The target is a response regulatory domain-containing protein.

Target sequence: MRYSKQILLVEDDDLDMMMVESALTNLEVHNQLIMKRDSEDALDYLRNRSNVEPCFILLDWNIPKMNGEEFLTIVKADDRLKKIPVVILSTSNIREDIDKGFELGAAGYIVKSKDYEQSINTIGAIMKYWDLCEQPPSGG

Starting minibinder: SLKLSPSEEEALKEALRIVEAIRRYAEEYLRKFPESFSARRLLGMLQAMVYSGYLKPDALENFMRKAIAVLKREAAAQ

Predicted structure:
Amino acid sequence: MRYSKQILLVEDDDLDMMMVESALTNLEVHNQLIMKRDSEDALDYLRNRSNVEPCFILLDWNIPKMNGEEFLTIVKADDRLKKIPVVILSTSNIREDIDKGFELGAAGYIVKSKDYEQSINTIGAIMKYWDLCEQPPSGG
Amino acid sequence: SLKLSPSEEEALKEALRIVEAIRRYAEEYLRKFPESFSARRLLGMLQAMVYSGYLKPDALENFMRKAIAVLKREAAAQ
Repeated sequence: MRYSKQILLVEDDDLDMMMVESALTNLEVHNQLIMKRDSEDALDYLRNRSNVEPCFILLDWNIPKMNGEEFLTIVKADDRLKKIPVVILSTSNIREDIDKGFELGAAGYIVKSKDYEQSINTIGAIMKYWDLCEQPPSGG
Repeated sequence: SLKLSPSEEEALKEALRIVEAIRRYAEEYLRKFPESFSARRLLGMLQAMVYSGYLKPDALENFMRKAIAVLKREAAAQ
């Protein structure tokens, strides 16, 4: 593998992208962060067999055009991509929205605007855990 | 109470210097663009980083570079 673990962030807001990047850097998470501003570019990246497969996807639920629900549905329907954990980033803390994300196969749900400190700590802890653990070999 | 080593004290001083530089830049920007949601969000994020103890100089320098870039793009789009 060229890189052991890449993280794909699907987010159209520059400030939210900065939040995630700063938190990972501050917590010394060394994973390469790939940032895509919409779900179509993210899917193009994932479908390109020349790219290293991300070990983890951070998905903004409220992306324009193809929304997060549609993106997550596509990813989890694909036999190759469905194994990648997806954690939702959302401004909503409503039980119905959270339940929907998990029903669609999300591995986690982070509320952005009210839990900034907790969200960043959670992202960092998950990435440090993945960095310390042996992973199954990526597809092949 | 927490005691800091000399190298930890130096890093904290540098981090706080960078925090002040970012804050000053965002506040100057708000004088020109009082309705900027981006600048207000950047100040809120900075405060949360400080409150949570995320005070590593490298992370704050990266944050500062990107914060300035965001605000410059916003200003250019006015």

Nothing was measured in a lab: every structure and every outcome here is a computer prediction.

The Y54F variant probably bound the target about as well as the starting binder. Removing the hydroxyl from this loop residue left a phenylalanine resting against target T25 and N26, whereas the starting binder could not be placed reliably. Those contacts brought no clear gain, so the start remained the template, the best design so far and the basis for the next variant.

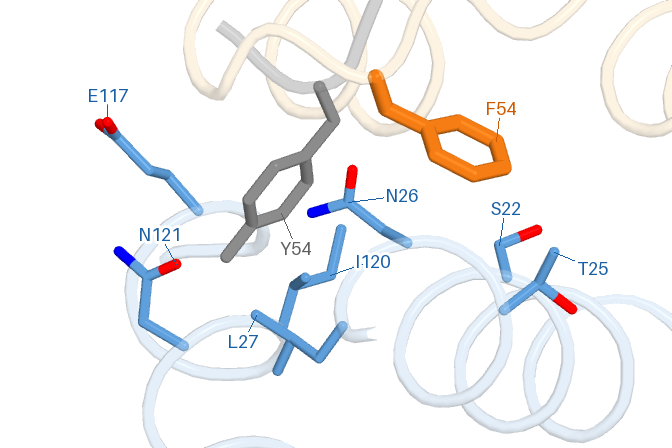
Binder Y54F, with the old side chain in gray, the new one in orange, and target residues including T25 and N26 in blue. Dashes in these pictures mark polar contacts in a single prediction; only those that persist from model to model count as bonds in the text.

The predicted outcome of R41K, in the binder's second helix, was a less stable complex. Lysine keeps the positive charge but offers fewer hydrogen bonds than arginine. That may have mattered, though neither design had a dependable pose to confirm it.

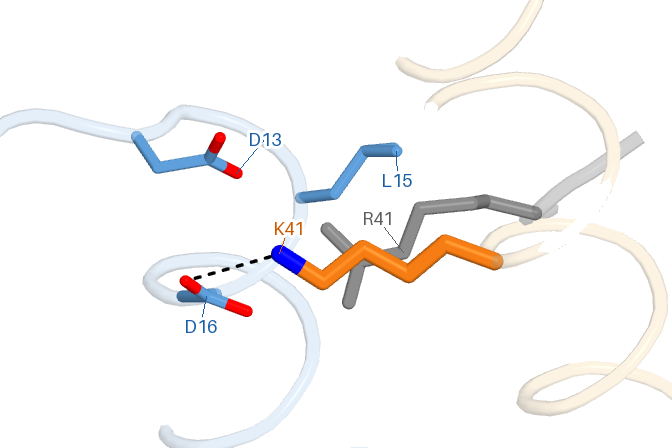
Binder R41K beside target D13, L15 and D16.

Predicted binding strength for the variant combining R41W and K66M seemed lower than for the template. The binder's second and third helices each traded a positive charge for a hydrophobic side chain. With the pose uncertain and two changes made together, neither could take the blame alone.

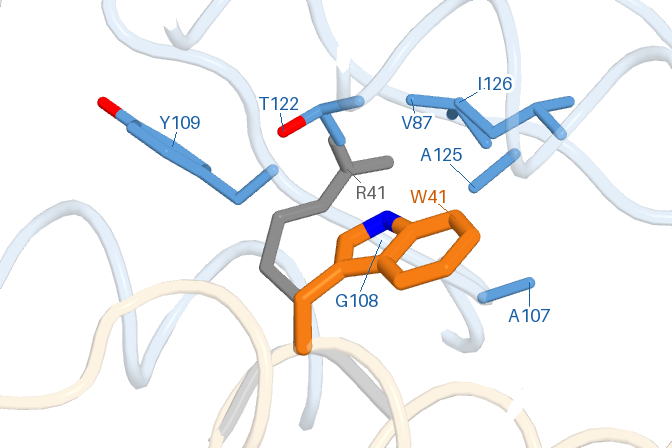
Binder R41W near target V87, Y109 and I126, with the old binder overlaid on the new pose.

A59L, in the binder's third helix, was expected to weaken the complex. Leucine needs much more room than alanine, so crowding was a possible cause, but there were no trustworthy contacts to check.

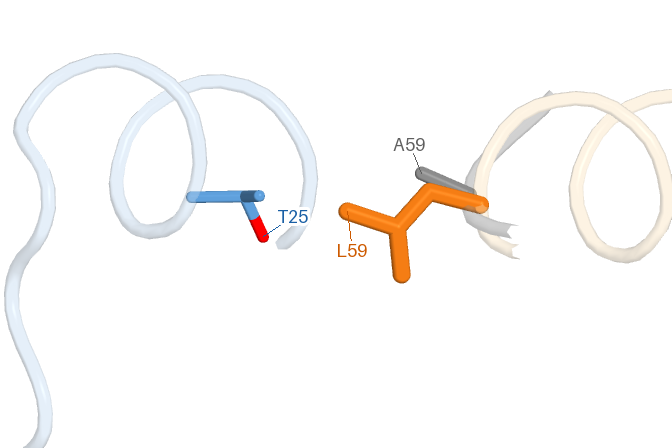
Binder A59L near target T25, with the old binder overlaid on the new pose.

As a result of S52E and N62Y together, predicted affinity decreased. The pair added an acid to the binder's second helix and an aromatic ring to its third. Placement on the target stayed uncertain, leaving the loss unexplained.

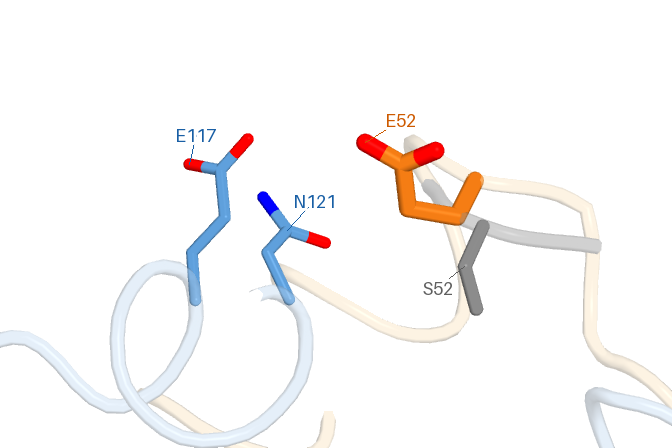
Binder S52E near target E117 and N121, with the old binder superimposed on the new pose.

Carrying S52G, the binder was predicted to be no different from the template. Neither version settled into a clear pose, but the tolerance for glycine suggested that this helical serine contributed little. The template stayed as it was.

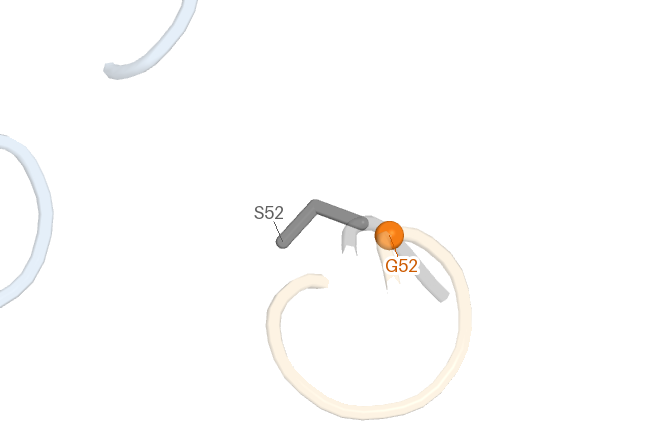
Binder S52G, with the old binder overlaid on the new pose and no target residue close enough to draw.

The A48L variant probably bound the target worse, according to the prediction. This position in the binder's second helix may have had room only for a small side chain, although no reliable structure showed a clash.

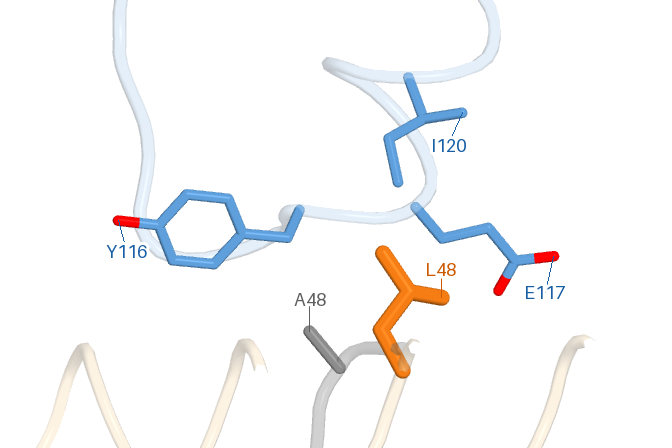
Binder A48L beside target Y116, E117 and I120.

The computed outcome of K56F was a complex of about the same stability. Replacing a charged lysine in the binder's loop with an aromatic ring left the pose unresolved, and the substitution was not kept.

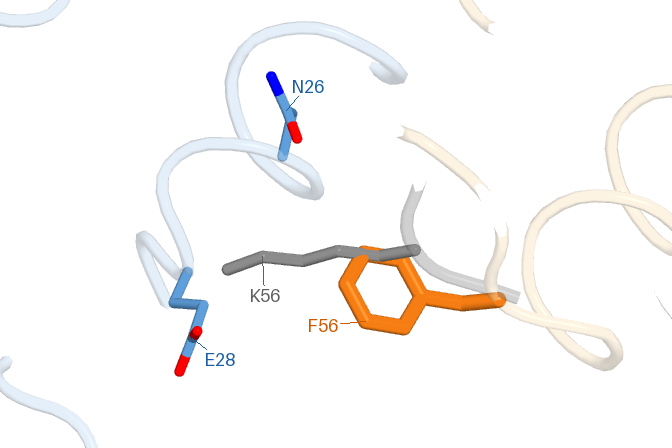
Binder K56F beside target N26 and E28.

Modelled binding strength for the S38T and A67Y variant seemed lower than for the template. Threonine added a branch near the backbone of the binder's second helix, and tyrosine added bulk to the third. Either could have disturbed packing, but the uncertain pose offered no way to tell.

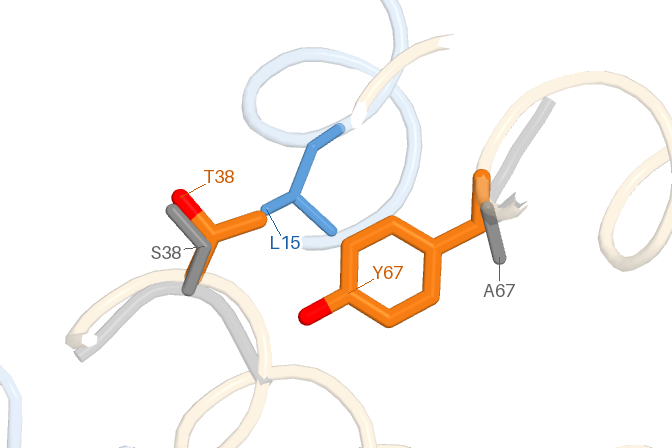
Binder S38T and A67Y with target L15, the old binder laid over the new pose.

Y54D was expected to weaken the complex. No contacts could be assigned with confidence. Still, phenylalanine had been tolerated at this binder loop position, which suggested that a nonpolar side chain suited it better than a short, charged one.

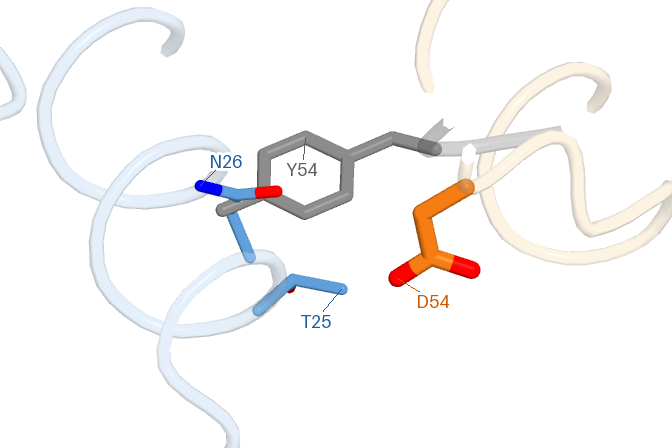
Binder Y54D near target T25 and N26, with the old binder overlaid on the new pose.

With M45V, computed affinity decreased. Valine has less reach than methionine and is less comfortable in a helix. Either property could have hurt in the binder's second helix, though the pose was too uncertain to say.

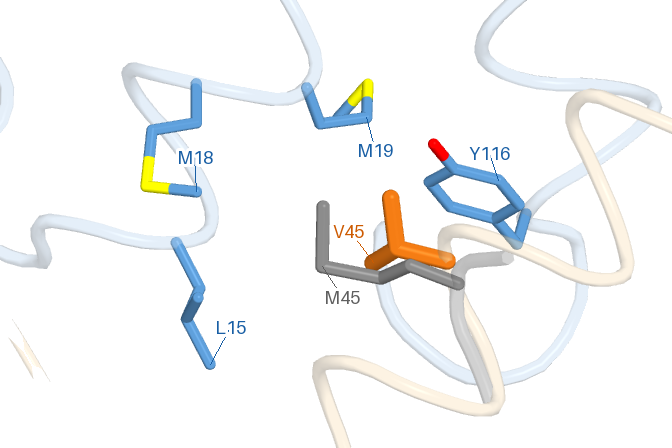
Binder M45V beside target L15, M18, M19 and Y116.

Carrying K66E, the design was predicted to be a weaker binder than the template. This reversed a charge on the binder's third helix. Repulsion from the target's many acidic residues was plausible, but no dependable contacts showed it.

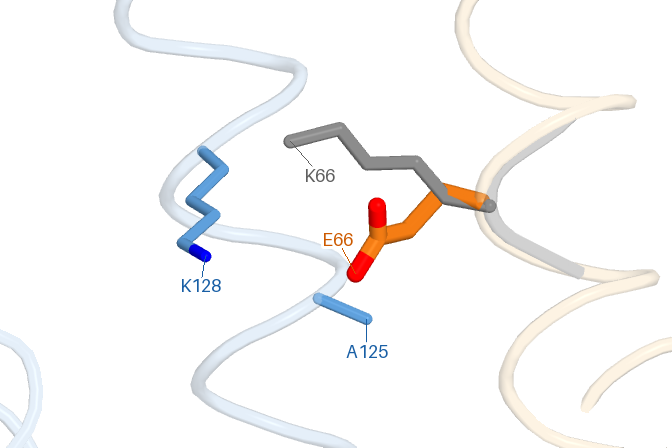
Binder K66E near target A125 and K128, with the old binder superimposed on the new pose.

The A67L variant was predicted to bind the target worse. Both variants that enlarged this alanine in the binder's third helix had now lost ground, hinting at limited space, though neither gave a clear pose. The starting sequence was still the template.

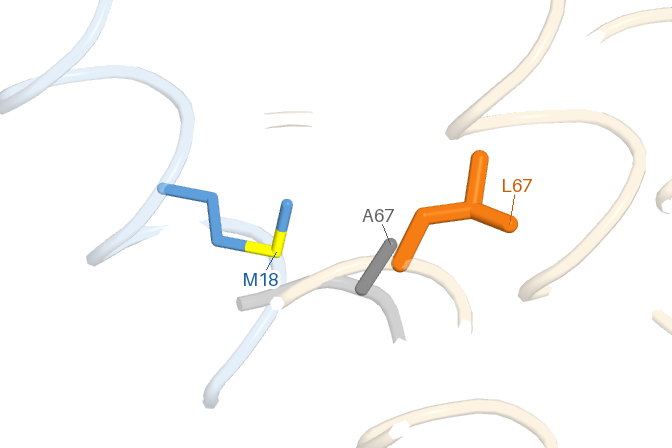
Binder A67L beside target M18.

The predicted outcome of Y51K with Y54M was a far more stable complex. Where the template had no reliable placement, this variant had defined contacts. Binder K51, in the second helix, formed a salt bridge with target E117, while binder M54, in the loop, nestled against target S22 and N26.

A complementary charge and a flexible nonpolar side chain apparently suited this surface better than two tyrosines. Neither substitution was tested alone, so the credit belonged to the pair, and both entered the template.

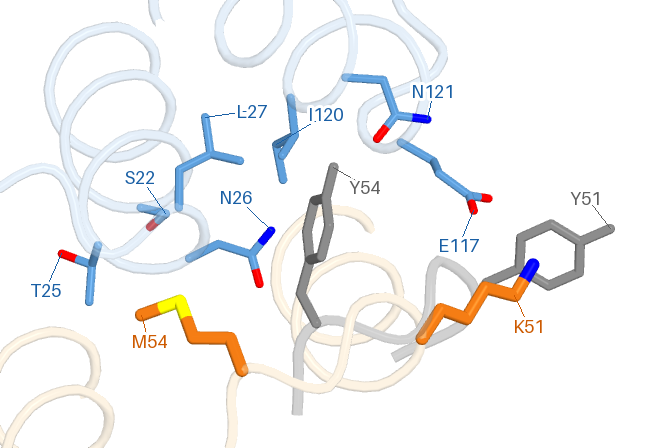
Binder Y51K and Y54M with target residues including S22, N26, E117 and I120.

Predicted binding strength for the S52L variant seemed higher than for the new template. Serine had made no consistent contact from this spot in the binder's second helix, whereas leucine reached target E117 and I120. It likely filled unused space against the isoleucine and the nonpolar stem of the glutamate, which would also explain why glycine had offered nothing. S52L was carried forward.

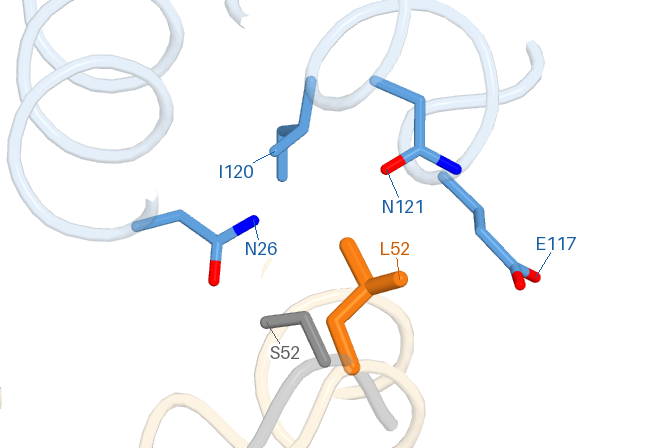
Binder S52L beside target N26, E117, I120 and N121.

Together, N62Y and R73D in the binder's third helix were expected to weaken the complex. Binder Y62 kept the asparagine's hydrogen bond to target E21 and added packing against it. Binder D73, however, lost the arginine's salt bridge to target D14 and found no lasting contact in its place. That charge reversal was a plausible cause, but it was not isolated, and N62Y had also been part of an earlier losing pair. Both were dropped.

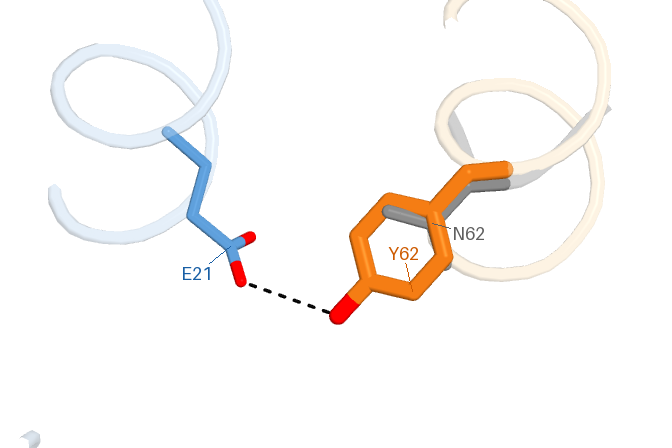
Binder N62Y beside target E21.

As a result of F37E, predicted affinity increased. Neither side chain made steady contact with the target from this position in the binder's second helix, so contacts did not explain the gain. Glutamate may simply have been better suited to a site facing water. F37E joined the template.

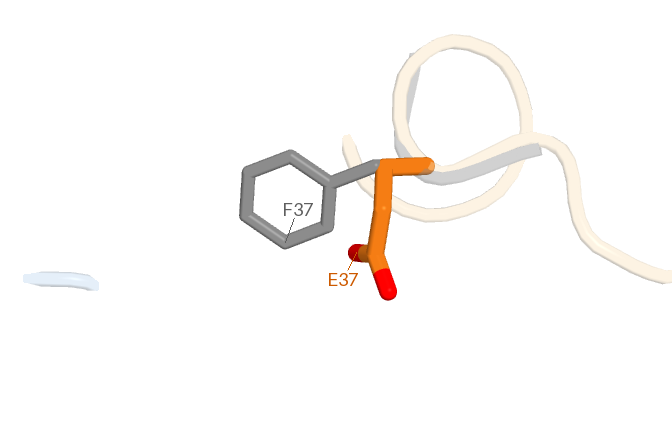
Binder F37E, with no target residue near enough to draw.

Carrying K66M, the design was probably a weaker binder than the template, by the prediction. Binder K66 had done two jobs, lying against target M18 and forming a salt bridge with target E21. Methionine kept only the packing. Nearby contacts also shifted: binder M45 traded target M18 for L15, and binder V70 lost its contact with target L15. Along with the K66E result, this suggested that the positive charge mattered, and lysine stayed.

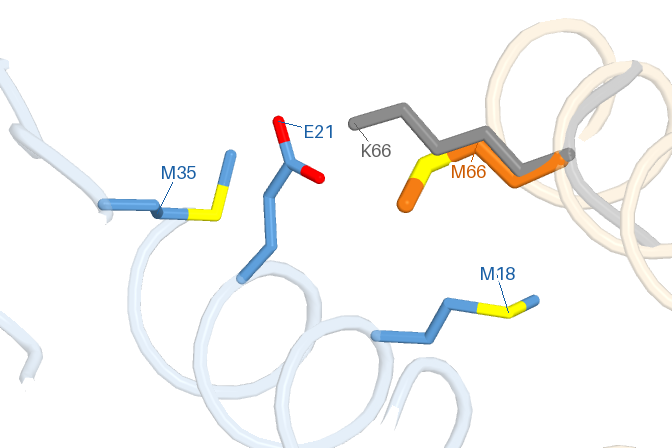
Binder K66M beside target M18, E21 and M35.

The L42V variant was predicted to bind about as well as the template. Leucine in the binder's second helix had pressed against target L15 and M18, while the shorter valine only grazed L15. Binder R41 also lost its hydrogen bond to target Y116. The contacts did not explain why these losses cost so little, and the template was unchanged.

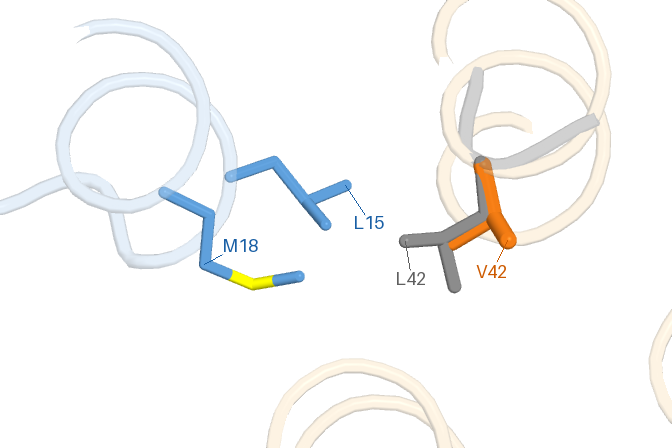
Binder L42V beside target L15 and M18.

The best design in the series carried F37E, Y51K, S52L and Y54M. It ranked far above the start and had a confidently predicted interface.

Final sequence: SLKLSPSEEEALKEALRIVEAIRRYAEEYLRKFPESESARRLLGMLQAMVKLGMLKPDALENFMRKAIAVLKREAAAQ

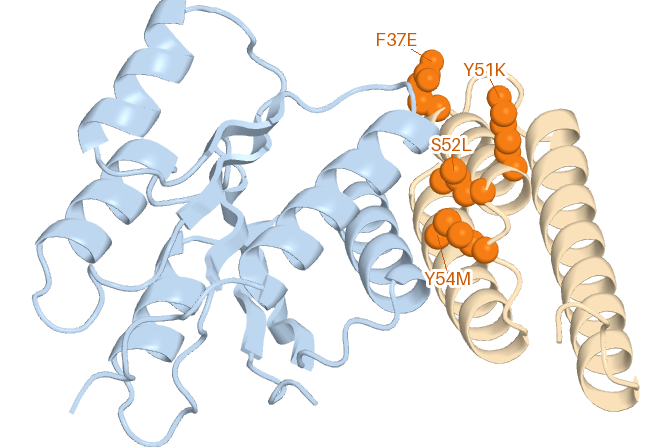
The final complex, with the target in pale blue, the binder in pale orange, and side chains that differ from the start as orange spheres.

Against this target, the predictions favor a nonpolar patch laid across its helices. In the final model, binder L42, M45, F63 and V70 together covered target L15, M18 and M19. Beside them, the small binder A48 sat against target Y116 and E117, binder L52 reached target E117 and I120, and binder M54 touched target S22, N26 and I120. Leucine at binder position 52 helped on its own, while methionine at 54 was tested only alongside lysine at 51.

Around that patch, the predictions favor long, positively charged side chains facing the target's acids. Binder R41 paired with target D13 and D16, binder K51 with target E117, binder K66 with target E21, and binder R73 with target D14. Binder N62 added a hydrogen bond to target E21. Binder K56 paired with target E28, although replacing it in the starting design made little difference. Away from the direct contacts, glutamate was preferred to phenylalanine at binder position 37.

On the binder, the predictions argue against removing or reversing the charge at 66, and against combining N62Y with R73D. They also disfavor lysine in place of R41, valine in place of M45, aspartate at 54, and leucine in place of the alanines at 48, 59 and 67, though those comparisons came from designs whose poses were uncertain. The favored binder has a closely fitted nonpolar center, bordered by lysines and arginines that can reach the target's acidic side chains.